User: The target is a PspA/IM30 family protein from Oscillatoriales.

Target sequence: MDARQRAKTKYEEKVREMQTVERQAIAAQRNGNEEAARLAMSKVIQTEQILPQLEAQVKQAELYVNASKDKLNRERTKLEAYKTDMQNMKDMAEINEALAAIAKVNNDLSIDSARSQFEQAKNAVERHNIEQQSLAELSENPQEKLQAELENMILDDEVNRRLEMLDDPDNKKLSN

Starting binder: VSDDEVIEEQEEIVRILMQLVAQLAEAAPDDPRAEKYIRLYHRLERLLRRIKRRRRRRRRRRR

The two are predicted to dock like this:
């Protein structure tokens, strides 16, 4: 989180700096101070060349923050599922101990119906655990990770392309 | 199989076992095993309360 905010603050500071230097260039030109106007315009050009890189850094930091938030949410969900599975297994173990204790107290008592219901519940717990593991594996799919990396590479290429377009006179924004 | 379905099946088993143990204790009050049945009933009652608390907490988190 701090990296995104720092990148955004740096970008916003540089935008304000450019606006200030632009006003200085305009004022110097109006007063006929050619030396001061040239110096201010040189600073405007330098700032314009830096802004696309800072904007790209903000976008990269935002993508990282969003991906980190998504990963954190998936890990939190996975931990909650493991906690639930653990609680299910602990409760099943206590039920099984109760079945065993009843059988020890009364050897002649048939508890086959209760054991059959216990096996149904045990199978439900096992199916639930398998389903949660399958869902967790899908969310950590290497193909999804590779796709995110490719999207970042495409973004980096677009950032570089836009930086090159700023050097092209046809695409340059005239500040006067 | 949802989390709620698993908890409901566990709750049902515990209730069945509690009813069985209570019937055994009532049917033979002079049986030396009656005190063991009563202890098992209370053990199952504590487990049932824990399972019911788990069900309530899960319903709140899903809101």
């Amino acid at each position: 989180m701090d990296a995104r905010q720092r990148a955004k603050t740096k970008y916003e500071e540089k935008v304000r700096e450019m606006q200030t230097v632009e006003r200085q260039a305009i004022a110097a030109q109006r007063n006929g101070n050619e030396e001061a106007a040239r110096l201010a315009m040189s600073k405007v050009i330098q700032t314009e060349q830096i802004l696309p890189q800072l904007e790209a850094q903000v976008k990269q930091a935002e993508l990282y923050v969003n991906a980190s938030k998504d990963k954190l949410n998936r890990e939190r969900t996975k931990l909650e599922a493991y906690k639930t599975d653990m609680q299910n297994m602990k409760d099943m173990a206590e039920i099984n101990e109760a079945l065993a204790a009843i059988a020890k107290v009364n050897n002649d008592l048939s508890i086959d119906s209760a054991r059959s219901q216990f096996e149904q519940a045990k199978n439900a717990v096992e199916r639930h655990n398998i389903e949660q593991q399958s869902l967790a594996e899908l969310s950590e799919n290497p193909q999804e990770k590779l796709q995110a990396e490719l999207e970042n590479m495409i973004l980096d290429d677009e950032v570089n392309r836009r930086l090159e377009m700023l050097d092209d006179p046809d695409n340059k924004k005239l500040s006067n | 199989v949802s989390d709620d379905e698993v908890i409901e099946e566990q709750e049902e088993i515990v209730r069945i076992l509690m009813q069985l143990v209570a019937q055994l204790a009532e049917a033979a009050p002079d049986d030396p095993r009656a005190e063991k049945y009563i202890r098992l009933y209370h053990r199952l009652e504590r487990l049932l309360r824990r399972i019911k608390r788990r069900r309530r907490r899960r319903r709140r988190r899903r809101r």

All structures and binding effects here are computed predictions, not measurements.

In which direction does changing the binder by L24K+L47V+R50A push binding?

Expert: Sharply downward, in the prediction. Binder L24 rests on target L109, L47 lies against target D91, E94 and I95, and R50 forms salt bridges with both acids. Losing charge pairing and nonpolar contact may hurt, but the variant cannot be placed reliably.

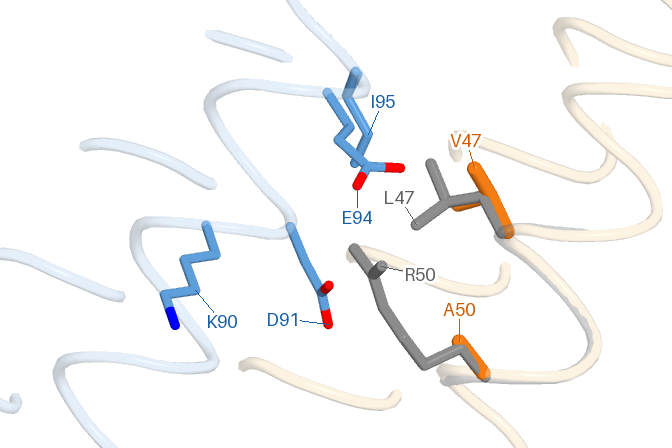
L47V+R50A overlaid on the starting pose near target K90, D91, E94 and I95, with old side chains gray, new ones orange and target residues blue. Each close-up shows one of several predicted models, with close polar atoms joined by dashes; the text goes by what most predictions agree on, which may be fewer bonds.

User: Briefly: L47F+R54L and binding?

Expert: Predicted binding is badly impaired. Leucine cannot replace binder R54's hydrogen bond to target N88 or its salt bridge to D91, and phenylalanine may crowd position 47. Without a dependable pose, both explanations are inferences.

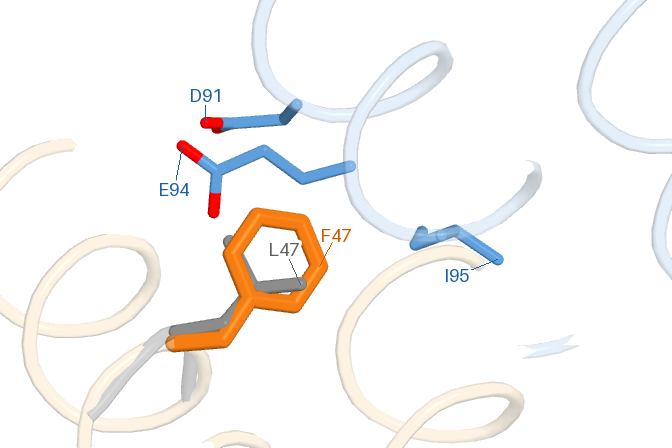
L47F overlaid on the starting pose beside target D91, E94 and I95.

User: Is V6T+V14I worth pursuing?

Expert: No, it is predicted to bind worse. Binder V6 nestles against target A124, V125 and H128, and V14 against I95. Added polarity or bulk may suit these spots poorly, though the variant's placement is uncertain.

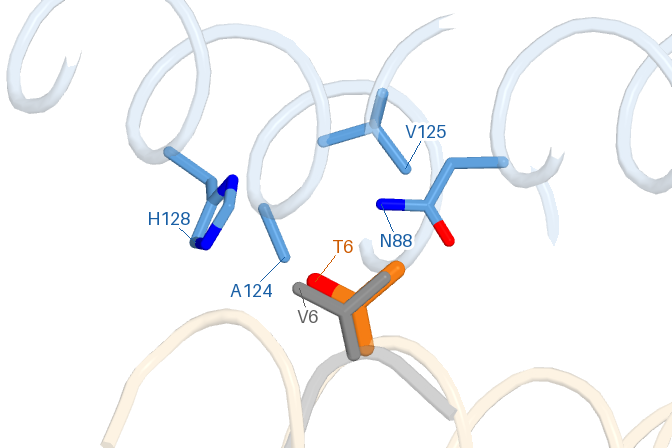
V6T overlaid on the starting pose near target A124, V125 and H128.

User: Could V21A+Y37R+R54M boost binding?

Expert: No, a large reduction is expected, and no convincing pose emerges. The changes shrink the side chain facing target I102, remove the tyrosine that covers target V105 and hydrogen-bonds to N106, and eliminate a charge paired with target D91. Any could contribute.

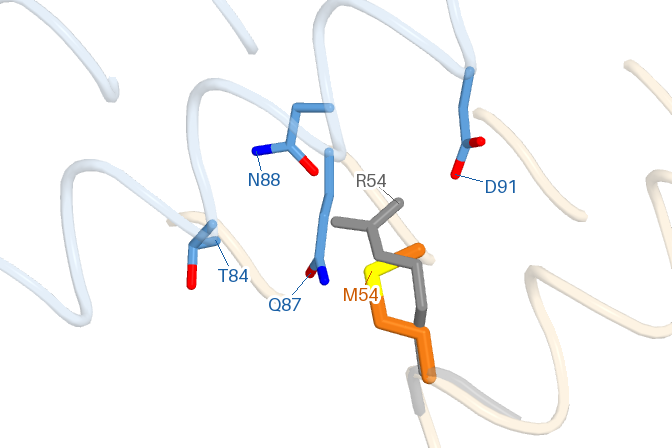
R54M overlaid on the starting pose near target Q87, N88 and D91.

User: Does E9A+Q10M+I51L impair binding?

Expert: No, predicted binding improves, making this the template for further changes. Binder M10 gives up glutamine's hydrogen bond to the target's N88 backbone but fits against N88, D91, M92 and I95. Binder L51 leans more fully on target D91, while A9 only grazes A121. Flexible, nonpolar methionine plausibly suits this patch, but the round doesn't isolate it.

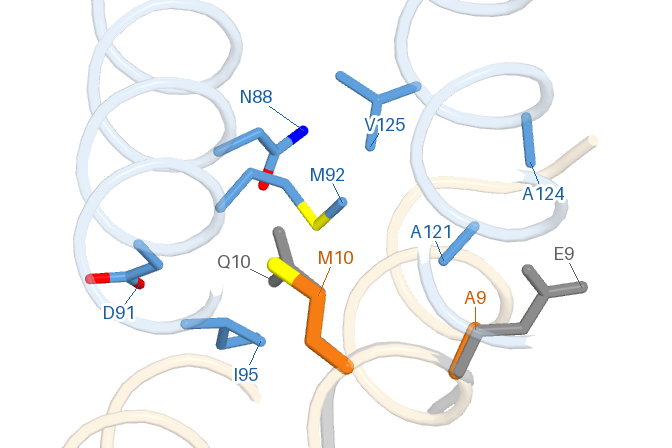
E9A+Q10M with target N88, D91, M92, I95 and A121.

User: Is V6D+I13L+R58W a stronger binder?

Expert: No, it is modelled as much weaker. Binder D6 gains a hydrogen bond to target H128 as binder D3 loses its own. L13 trades target Q117 for M92, A121 and K122, and W58 finds no lasting partner. Placing a charge at the formerly nonpolar position 6 may cost more than the new contacts return.

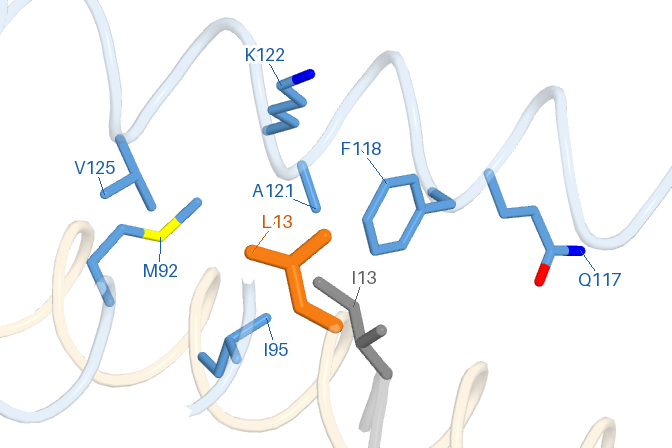
I13L among target M92, I95, Q117, F118, A121 and K122.

User: Which way does R50Q+L51F push binding?

Expert: Steeply downward, by the prediction. Neutral glutamine cannot keep binder R50's salt bridges to target D91 and E94, and F51 brings a bulky ring where leucine met D91. Either might matter, but there is no trustworthy pose to check.

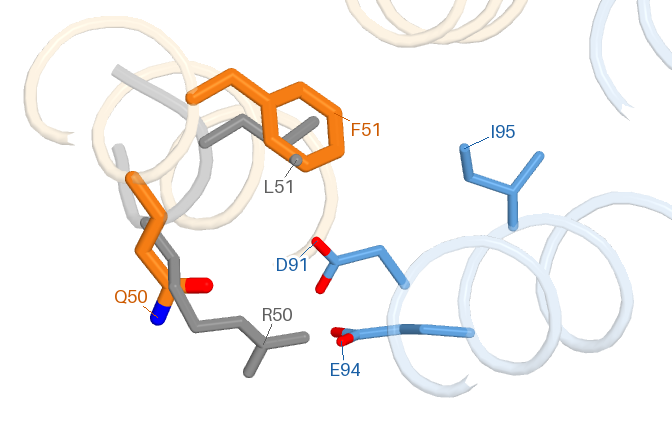
R50Q+L51F beside target D91, E94 and I95.

User: In short, V1T+L20E+L47I and binding?

Expert: Essentially no predicted effect, so the template stays. Binder T1 makes a backbone hydrogen bond with target E131, E20 leaves target L109 to skim S110 and I111, and I47 meets target E94 instead of D91. These changes may be tolerated individually or may cancel out.

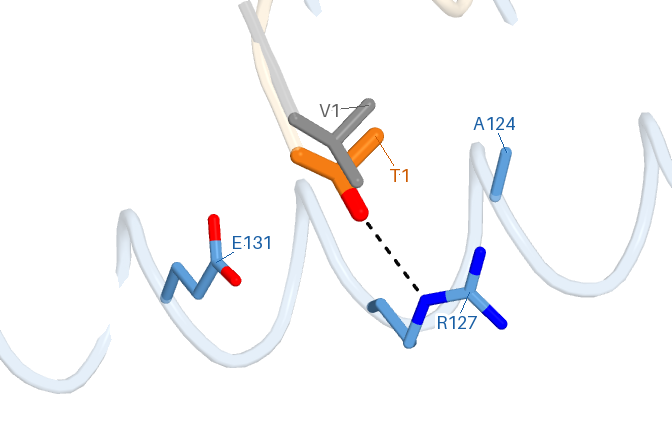
V1T near target A124, R127 and E131.

User: Is D3L+E12R worth pursuing?

Expert: Yes, it is predicted to bind better and becomes the template. Binder position 3 exchanges a hydrogen bond to target H128 for packing against T84, and the binder's V1 makes a backbone hydrogen bond with H128 instead. R12 only brushes target Q117, while binder R33 loses its hold on target V105. Shedding two negative charges may suit this acid-rich target, though neither change can be credited alone.

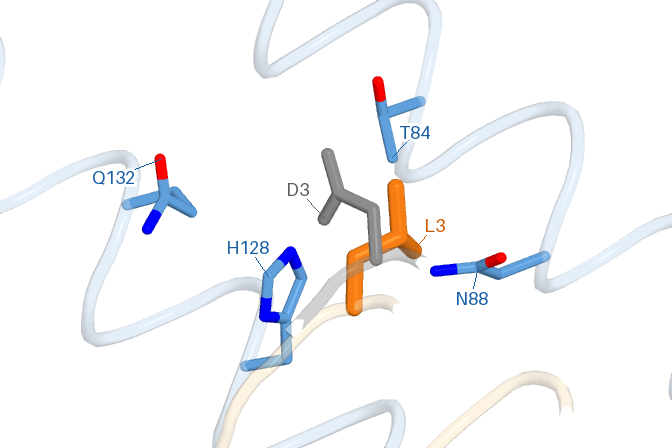
D3L with target T84, N88, H128 and Q132.

User: Could R43A boost binding?

Expert: No, computed binding falls greatly. In the template, binder R43 only lightly touches target E94 and E97; alanine keeps no stable contact, and the binder shifts position. Such faint contacts don't explain so large a loss, although longer-range attraction to those acids might.

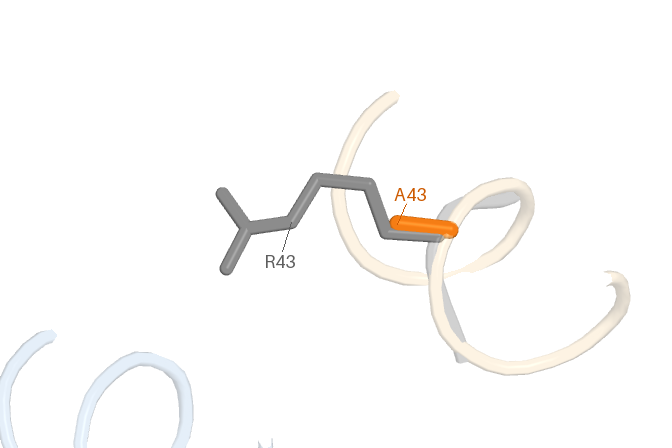
R43A, with the old binder overlaid on the new pose and no target residue near enough to draw.

User: Does I16S impair binding?

Expert: No, modelled binding improves, and this is the new template. Binder I16 skims target A114 and Q117, and serine just grazes Q117, so local contacts explain little. Elsewhere, binder R33 and K36 gain contact with target V105, and Y37 hydrogen-bonds to N106, while some packing on target A98 and I95 disappears. The smaller residue may let the helices settle differently.

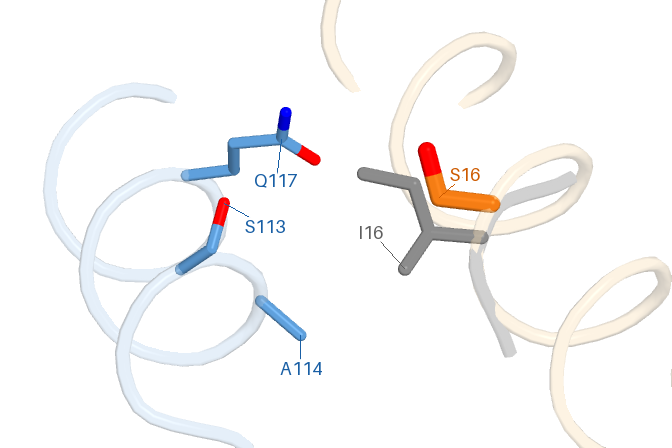
I16S near target S113, A114 and Q117.

User: Is V21A+L44E a stronger binder?

Expert: No, it is predicted to be far weaker, with no reliable placement. Binder V21 normally meets target I102, and L44 covers A98. Alanine offers less nonpolar surface, and glutamate brings a charge that A98 cannot pair with.

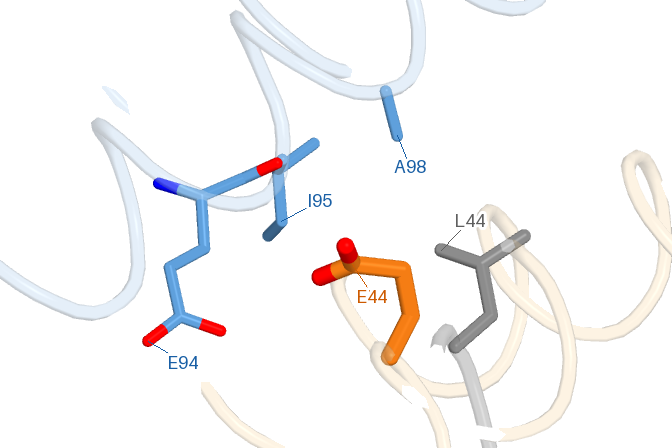
L44E overlaid on the template's pose near target E94, I95 and A98.

User: In which direction does L44D alone push binding?

Expert: Far downward in the prediction, again without a credible pose. This isolates binder position 44. An acid probably suffers both from losing leucine's packing on target A98 and from repulsion by nearby target E94, which would also fit the glutamate round.

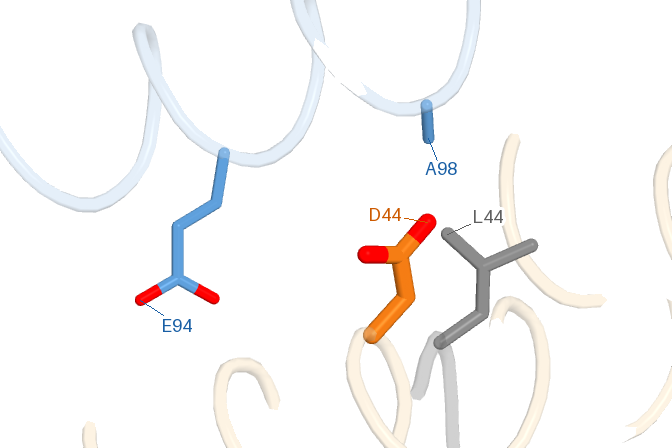
L44D overlaid on the template's pose beside target E94 and A98.

User: Briefly: L24Y and binding?

Expert: Predicted binding stays about level, and the template is kept. Tyrosine sits more fully on target L109 than leucine does, but binder L20 loses contact with that same residue. Gains and losses across the interface seem to balance.

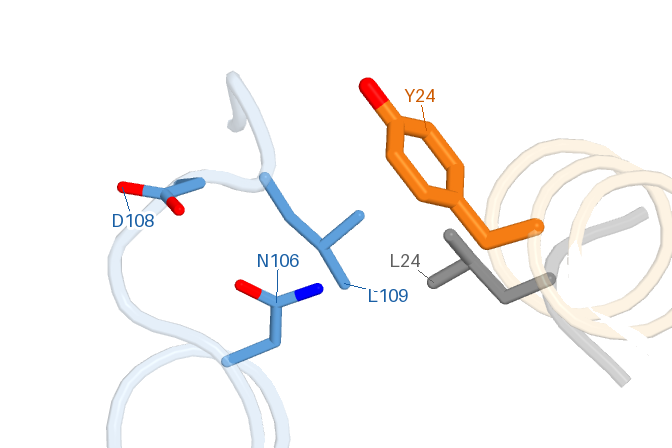
L24Y with target N106, D108 and L109.

User: Is R33D+L40V worth pursuing?

Expert: No, it is expected to bind worse. Aspartate loses binder R33's packing and hydrogen bond to the backbone of target V105, while the shorter V40 meets target A98 instead of A101 and I102. Binder Y37's hydrogen bond to target N106 also goes, suggesting this region loosens.

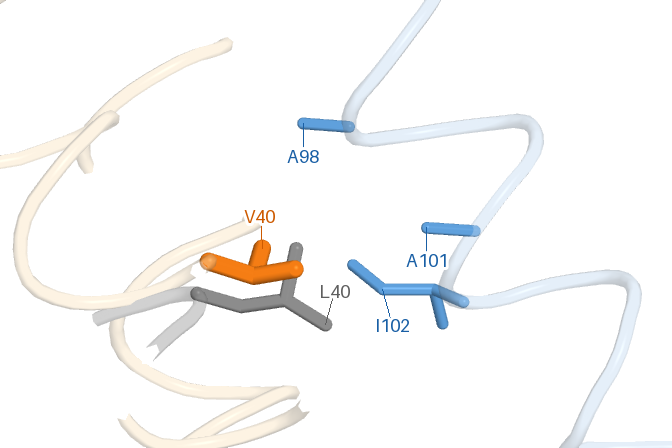
L40V near target A98, A101 and I102.

User: Could L3Y+Y37W boost binding?

Expert: No, the prediction is reduced binding. Binder Y3 still meets target T84, and W37 still covers V105, but the hydrogen bond to target N106 is gone. That may contribute, as may the packing lost between binder L20 and target L109.

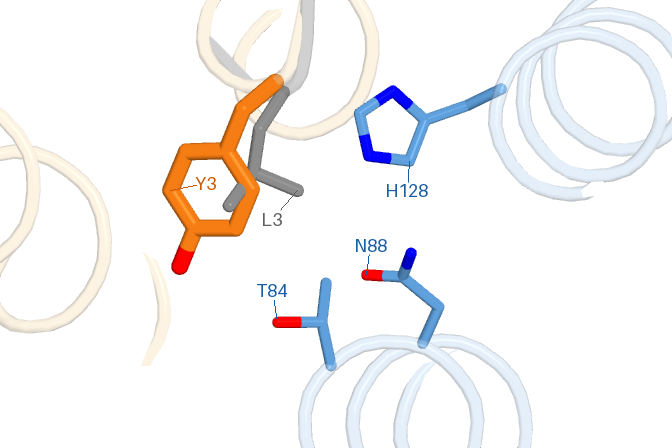
L3Y with target T84, N88 and H128.

User: Does R33I+L51F impair binding?

Expert: Yes, computed binding is impaired. Binder F51 keeps contact with target D91, but isoleucine's side chain cannot donate R33's hydrogen bond to the target's V105 backbone. As in the R33D round, binder K36 leaves V105 and Y37 loses its bond to target N106. That points toward position 33, though neither round isolates it.

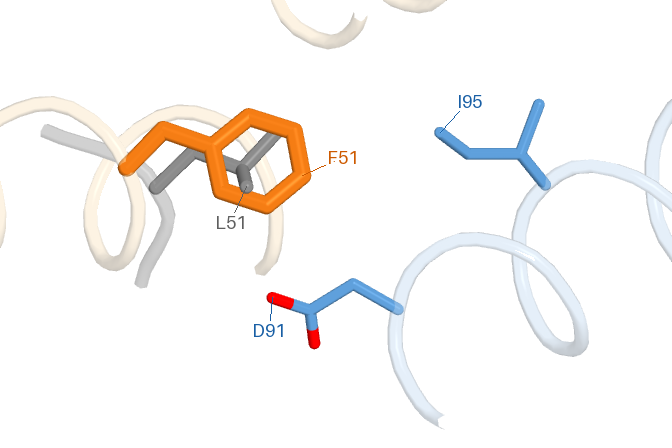
L51F beside target D91 and I95.

User: Which design is best overall, and what does this target want?

Expert: The best carries D3L+E9A+Q10M+E12R+I16S+I51L and is predicted to bind far better than the start, with a confidently modelled interface.

Final sequence: VSLDEVIEAMERIVRSLMQLVAQLAEAAPDDPRAEKYIRLYHRLERLLRRLKRRRRRRRRRRR

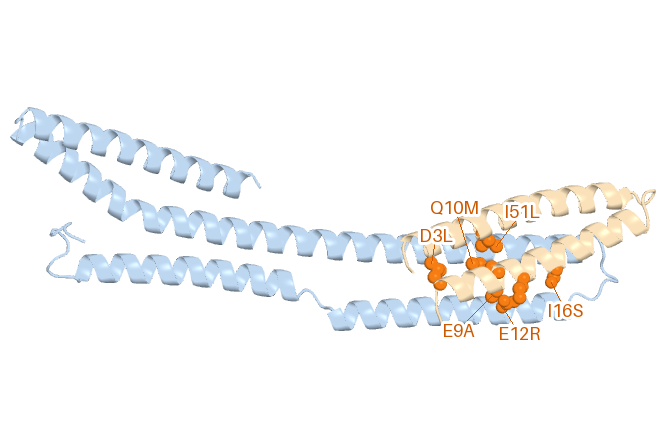
The final complex, with the target pale blue, the binder pale orange and side chains that differ from the start as orange spheres.

The predictions favor a nonpolar core: binder M10, I13, V14, L17, V21, L40 and L44 against the target's stretch from M92 to I102. Position 44 has the most direct support, while L17 is never varied. Toward one end, they favor binder R33 and Y37, which combine packing with hydrogen bonds at target V105 and N106. Toward the other, they favor nonpolar V6 against target A124, V125 and H128.

Alongside the core, they favor arginines at binder positions 43, 50 and 54, facing target E97, E94 and D91, though only R43 is changed alone. At binder position 16, on the rim, small polar serine is preferred to isoleucine.

They argue against an acid at binder position 44 and against trimming R43 to alanine. Less certainly, because the changes come in combinations, they disfavor polar residues at 6, alanine at 21, phenylalanine at 47 or 51, and replacing R33, Y37, R50 or R54.